Client: The target is a DUF3572 domain-containing protein from an unclassified Shinella, possibly just one domain of it. Its site is mostly helical, with nonpolar side chains lying between an aspartate and an arginine. How does a minibinder cover the greasy part while accommodating both charges?

The target sequence is MKSQKDTAAGQDADATAVAILGWLAGEPELLSRFLALTGVSPAEVRSAVNDPGFLAGLLDFLMSHEPTLIAFSEATGIAPEAVVNAHSILSGPFGGGDV

The 82-residue starting binder is NEFSEEEKRELEEIFNEIFEIFSKVKSKRLRRILRFAKNSDSFGIKIYFVSFILHFFGEDVDDEKLEKVLKKYIRFLKKARQ

The two are predicted to dock like this:
């Protein structure tokens, strides 16, 4: 099978990370755990999404626990490889991209 | 899993209404994310981006339009899940 171009994945890293937050809105215990790890309060999430480090940490949170990553993928239809690709993009020299 | 053509159209209408409500957000990053999600082929991204906006940014907008869009979105989710 010819490989898919990953242009959409390369362009949608931010959207993938934000979709995780949308999913976590229905998972209050997981959301609370993630926010505690980052030191970000629920009230601060709106400004924190502008920080590529926060978004990269979110992807890392899912990647660090495979059952959580699989649960996210099953709920959203977003492939686990898209999460890994988004993490690579957001954690690299081009994290946040648009400065 | 797959949405019907009617469900796809309804979700795009909801997303367009959200885009209009939040088009004045000052963050360049969030505006870029919103535009990308609007044009995405992934309905998972669209649905959960809508959930993100409504959950984390809903209190910033005291707008009758936002309440109406939220009700549409909740009705959509109930229908889509059966």

Consultant: All the structures and outcomes we discuss are computed, not measured. At the start, the binder's third helix lays Phe49, Phe52 and Phe56 across a nonpolar patch that includes target Val18, Leu21, Leu31 and Val49. Binder Arg29, on the second helix, forms a salt bridge with target Asp14, and binder Asp60 forms one with target Arg46.

Client: Every change I name is in the binder. What does Ile45Val + Glu59Lys do?

Consultant: It underperforms the starting design in silico, with no reliable pose to inspect. Ile45 rests on target Ile78, which the shorter valine may struggle to reach. Glu59 only grazes target Arg46, but lysine would bring like charges together. Either could be responsible.

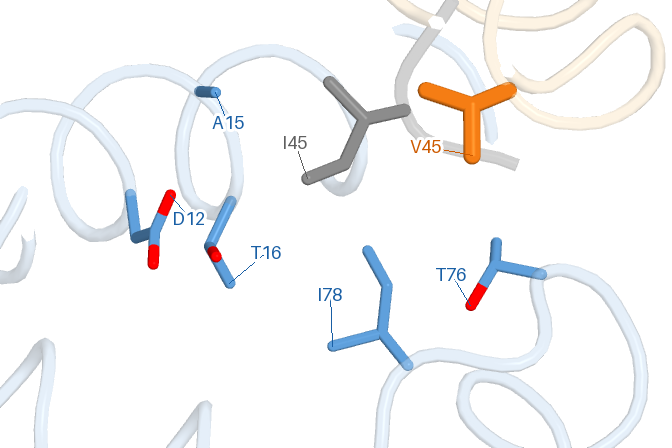
Ile45Val near target Thr76 and Ile78, with the old side chain gray, the new one orange and target residues blue. Throughout, dashed lines are the polar contacts of just the one model drawn; the text counts only contacts that most of the models share.

Client: And Ile33Leu + Phe52Tyr?

Consultant: That mutant underperforms badly in silico, and its placement is uncertain. Ile33 lies against target Asp14, Ala15 and Val18, and Phe52 against target Val18, Leu21 and Val49. Tyrosine may push a hydroxyl into nonpolar surroundings, though leucine's different branching could also matter.

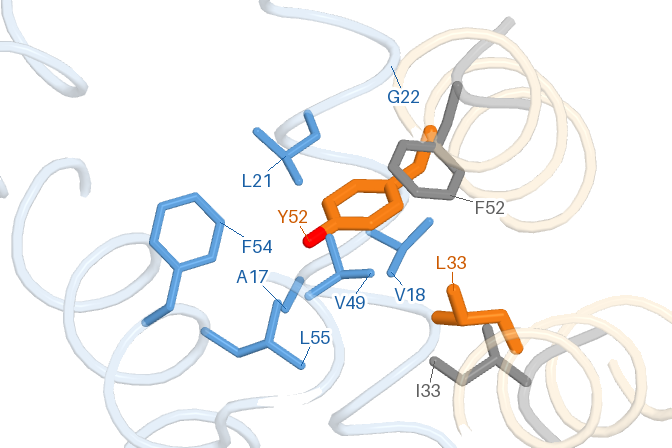
Phe52Tyr and Ile33Leu, laid onto the earlier design's pose, with target Val18, Leu21 and Val49.

Client: How about Arg32Lys + Phe57Asn?

Consultant: In silico it underperforms by a wide margin and finds no convincing pose. Arg32 has no stable target contact here, whereas Phe57 leans on target Arg46. An aromatic ring can cover much of an arginine side chain, so I suspect the small, polar asparagine.

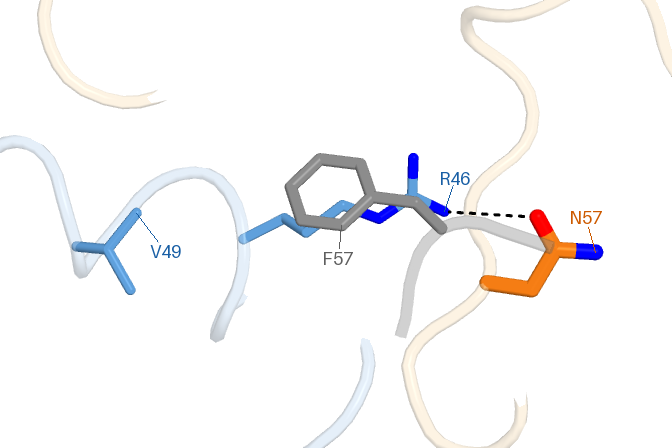
Phe57Asn beside target Arg46 and Val49.

Client: What about Lys28Arg + Phe57Gln?

Consultant: It underperforms in silico, again without a dependable pose. Lys28 has no lasting contact to lose. Glutamine is longer than asparagine but also lacks a ring, so both mutants suggest that target Arg46 suits a broad nonpolar neighbor at position 57.

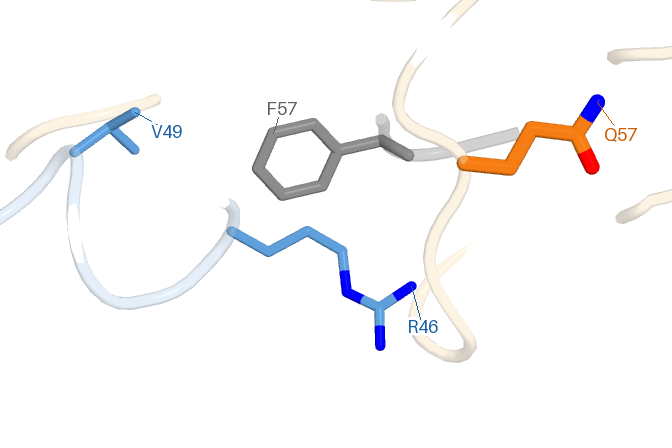
Phe57Gln, laid onto the earlier design's pose, beside target Arg46 and Val49.

Client: How does Arg29Met + Phe49Tyr fare?

Consultant: It far outperforms the start in silico and becomes the best design so far. Arg29 pairs with target Asp14 and touches target Asn50 and Pro52. Met29 instead packs against target Asp14, Val18 and Val49, with a backbone hydrogen bond to target Asn50, while binder Arg32 takes over the salt bridge. Tyr49 keeps the contact with target Val18 and adds target Ala15. The extra nonpolar coverage plausibly outweighs the lost hydrogen bond from binder Ser27 to target Asn50, but I can't divide the credit between the changes.

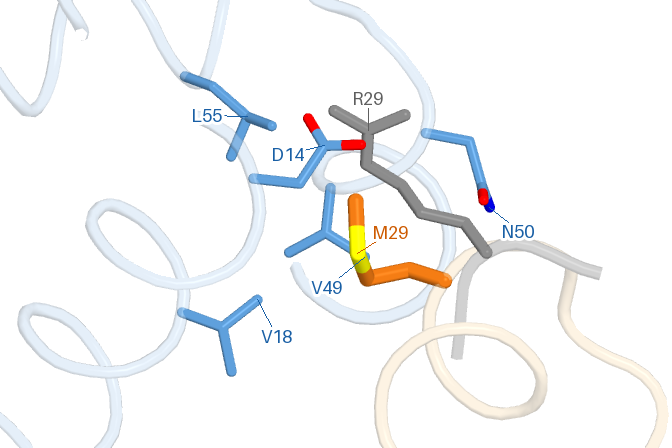
Arg29Met, with the old binder laid onto the new pose, near target Asp14, Val18, Val49 and Asn50.

Client: On that background, what does Phe36Ser + Tyr49Asp give?

Consultant: It heavily underperforms the best design so far in silico. Phe36 covers target Gln11, Asp14 and Ala15, while serine only brushes that stretch. Asp49 gains a hydrogen bond to the backbone of target Ala19 but gives up target Val18, and binder Phe56 loses target Leu21. The new bond probably cannot repay the loss of two rings.

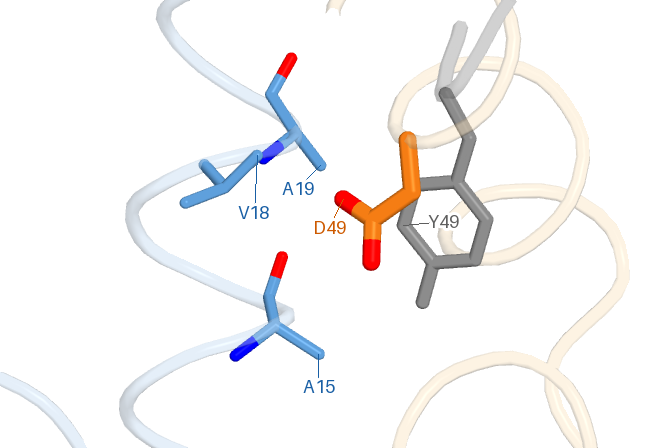
Tyr49Asp beside target Ala15, Val18 and Ala19.

Client: And Ile33Leu + Phe56Met?

Consultant: This mutant underperforms severely in silico, leaving no trustworthy pose. Ile33 touches target Val18, and Phe56 sits among target Leu21, Leu31 and Val45. Flexible methionine may fill that space less well than a ring. However, Ile33Leu also appears in an earlier poor mutant, so it remains a suspect.

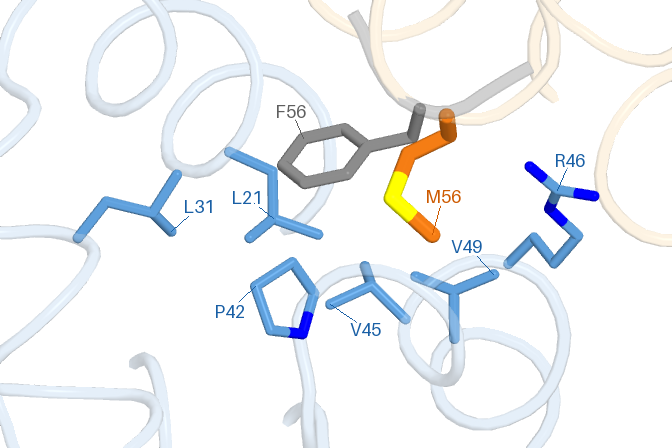
Phe56Met, laid onto the earlier design's pose, among target Leu21, Leu31, Val45 and Arg46.

Client: What happens with Lys28Met + Phe52Leu?

Consultant: It underperforms greatly in silico, and the prediction cannot settle on a pose. Lys28 only skims target Asn50, so the likelier cause is the loss of Phe52 from target Val18, Leu21 and Val49. Leucine is nonpolar too, which suggests that size and shape count here.

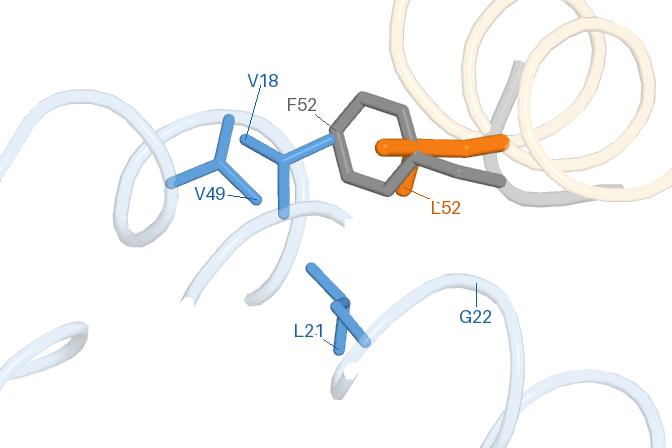
Phe52Leu among target Val18, Leu21, Gly22 and Val49.

Client: How about Lys28Arg + Ile45Leu?

Consultant: The pair outperforms the best design so far in silico, and both changes carry forward. Arg28 grazes target Asn50 as lysine does, and Leu45 keeps isoleucine's contact with target Ile78. Elsewhere, binder Arg32 adds packing on target Asp14, while binder Phe36 leaves target Gln11. Leucine may fit a little more snugly, but these contacts don't really explain the gain.

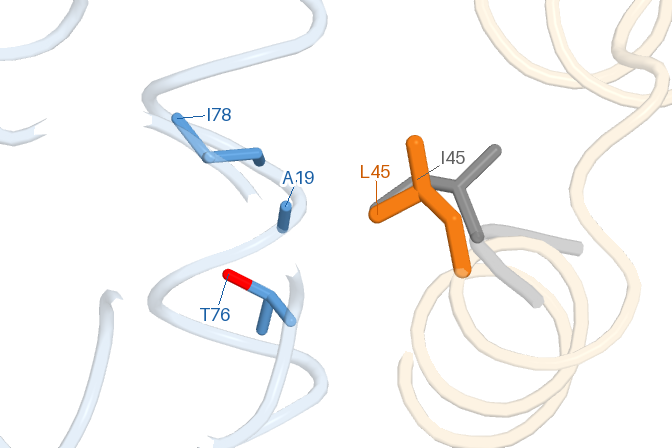
Ile45Leu near target Ala19, Thr76 and Ile78.

Client: What of Val25Leu + Phe43Leu?

Consultant: In silico, it underperforms by a long way. Neither position, 25 in a loop or 43 in the third helix, holds a steady target contact before or after. Yet binder Met29 loses its backbone hydrogen bond to target Asn50, and binder Ile33 loses target Ala15. The changes may disturb the binder's own packing and shift its second helix.

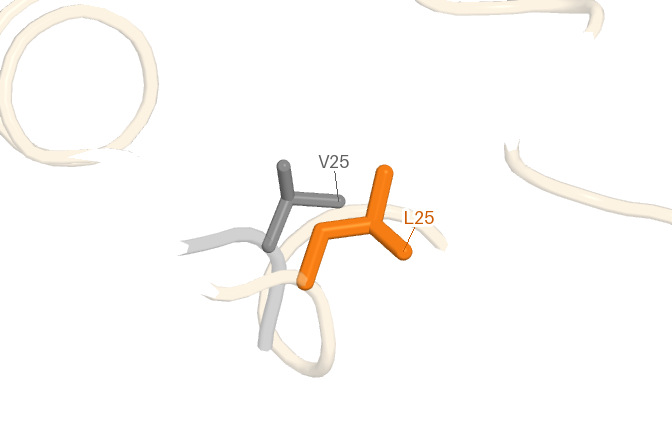
Val25Leu, with no target residue close enough to be drawn.

Client: And Phe36Ser + Phe52Val?

Consultant: That one underperforms sharply in silico, with no credible pose. It removes the ring lying on target Asp12 and Ala15 and the ring lying on target Val18, Leu21 and Val49. Both replacements probably leave gaps. Tyrosine, leucine and valine at 52 all accompany large setbacks, though always alongside another change.

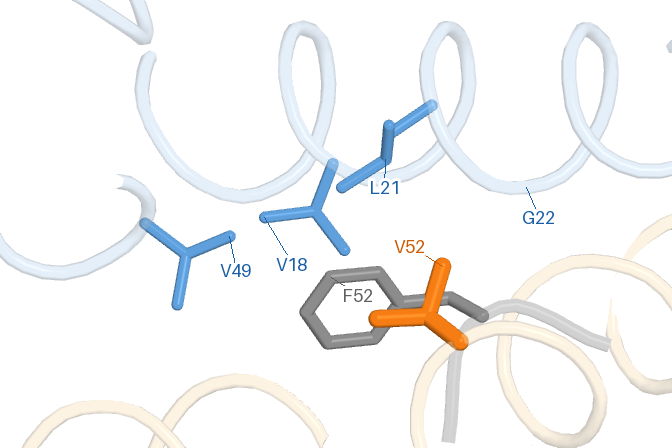
Phe52Val among target Val18, Leu21, Gly22 and Val49.

Client: How does Arg32Lys + Tyr48Asp do?

Consultant: It markedly underperforms in silico. Lys32 keeps the salt bridge to target Asp14 but drops arginine's contacts with target Asp6 and Gln11. Asp48 still touches target Gly22 and Trp23, but loses tyrosine's reach to target Ala75 and Thr76. Binder Met29 also slips off target Val18 and Asn50. A short, charged side chain probably suits the largely nonpolar surface facing position 48 poorly.

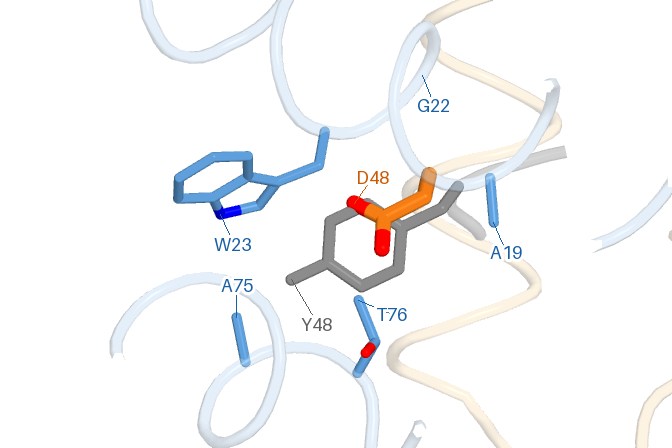
Tyr48Asp near target Gly22, Trp23, Ala75 and Thr76.

Client: What about Arg32Lys + Ile33Thr?

Consultant: This mutant outperforms the best design so far in silico and replaces it. Lys32 again keeps just the bridge to target Asp14. Ile33 packs on target Ala15 and Val18, whereas Thr33 hardly reaches the valine, and binder Phe36 now gains target Asp14 and Val18. The smaller threonine may make room for that ring, although binder Tyr48 and Tyr49 give up some contact. Since Arg32Lys is tolerated here, Tyr48Asp looks the likelier cause of the previous setback.

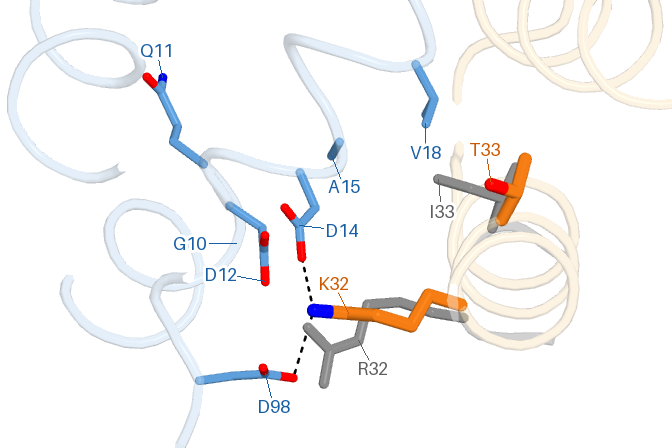
Arg32Lys and Ile33Thr near target Asp14, Ala15 and Val18.

Client: From there, what does Phe36Tyr + Leu45Ala do?

Consultant: It underperforms in silico. Tyr36 retains phenylalanine's contacts with target Asp14, Ala15 and Val18 and adds a hydrogen bond to the backbone of target Gln11. Ala45, however, loses target Ile78. That is the more apparent cost, and it agrees with the earlier result for valine at 45.

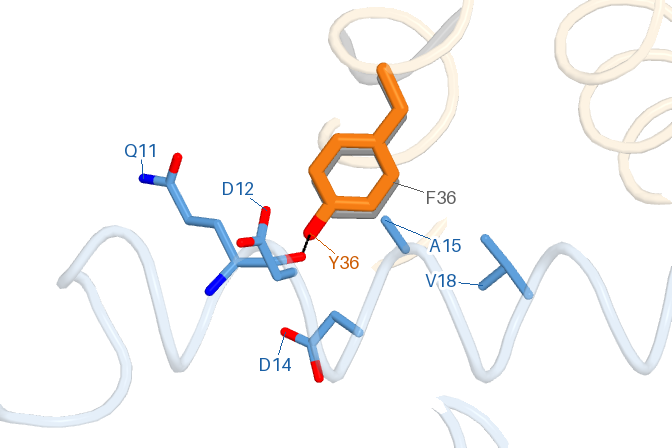
Phe36Tyr beside target Gln11, Asp14, Ala15 and Val18.

Client: And Lys32Arg + Glu59Pro?

Consultant: The mutant roughly ties the best design so far in silico, so neither change is kept. Arg32 preserves the bridge to target Asp14 and adds a hydrogen bond to the backbone of target Lys5. Pro59 loses the salt bridge that Glu59 makes with target Arg46 in this design. The effects may cancel, or both may be minor.

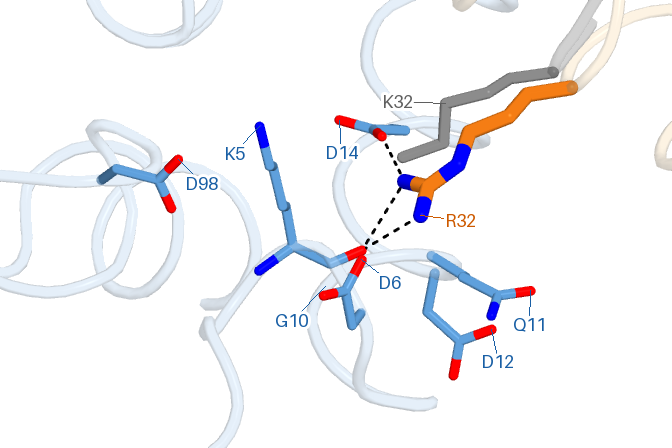
Lys32Arg near target Lys5, Asp6 and Asp14.

Client: How does Arg28Asn + Tyr48Ile compare?

Consultant: It performs about the same in silico and is not carried forward. Asn28, like arginine, merely brushes target Asn50. Ile48 trades tyrosine's contacts with target Trp23 and Ala75 for target Ala19 and Gly22, while keeping target Thr76. Taken with the aspartate result, this suggests that position 48 needs nonpolar bulk more than a ring.

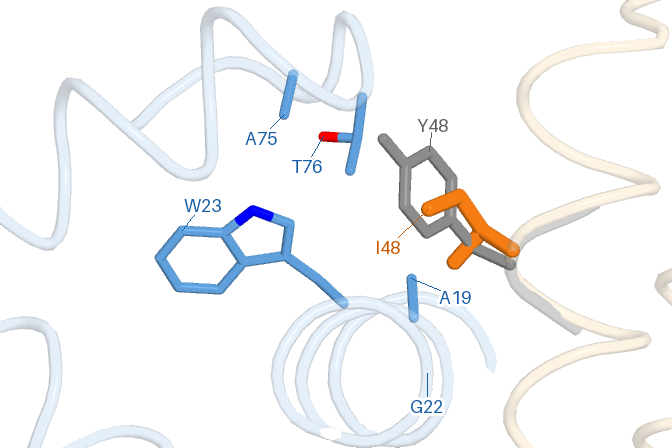
Tyr48Ile near target Ala19, Gly22, Trp23, Ala75 and Thr76.

Client: Which design is best overall?

Consultant: The one carrying Lys28Arg + Arg29Met + Arg32Lys + Ile33Thr + Ile45Leu + Phe49Tyr. It far outperforms the start in silico, and its interface is predicted with confidence.

Its sequence is NEFSEEEKRELEEIFNEIFEIFSKVKSRMLRKTLRFAKNSDSFGLKIYYVSFILHFFGEDVDDEKLEKVLKKYIRFLKKARQ

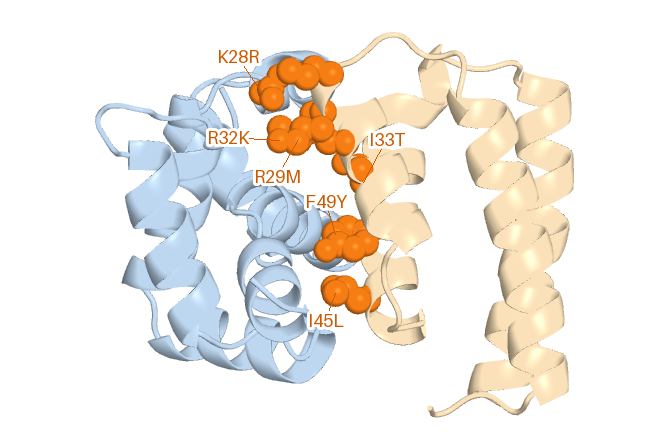
The whole final complex, with the target pale blue, the binder pale orange and side chains that differ from the start as orange spheres.

Client: So what does this target want from a binder?

Consultant: Because the changes come in pairs, each preference is an inference. The predictions favor a nonpolar center, with binder Phe52 on target Val18, Leu21 and Val49, and binder Phe56 on target Leu21, Leu31 and Val45. Binder Met29, Tyr49 and a ring at 36 complete the cover around target Val18, perhaps helped by a small threonine at 33. Toward one edge, they favor leucine at 45 against target Ile78 and a bulky, uncharged residue at 48 near target Thr76.

Charges appear to belong at the rim, with lysine or arginine at 32 for target Asp14, and binder Asp60 beside Phe57 for target Arg46. The bridge from binder Glu59 seems less essential. The predictions discourage replacing Phe52 or Phe56, shrinking 36 or 45, placing aspartate at 48 or 49, and putting an amide at 57 or leucine at 33. They also counsel care with binder Val25 and Phe43, which may support the interface without touching the target.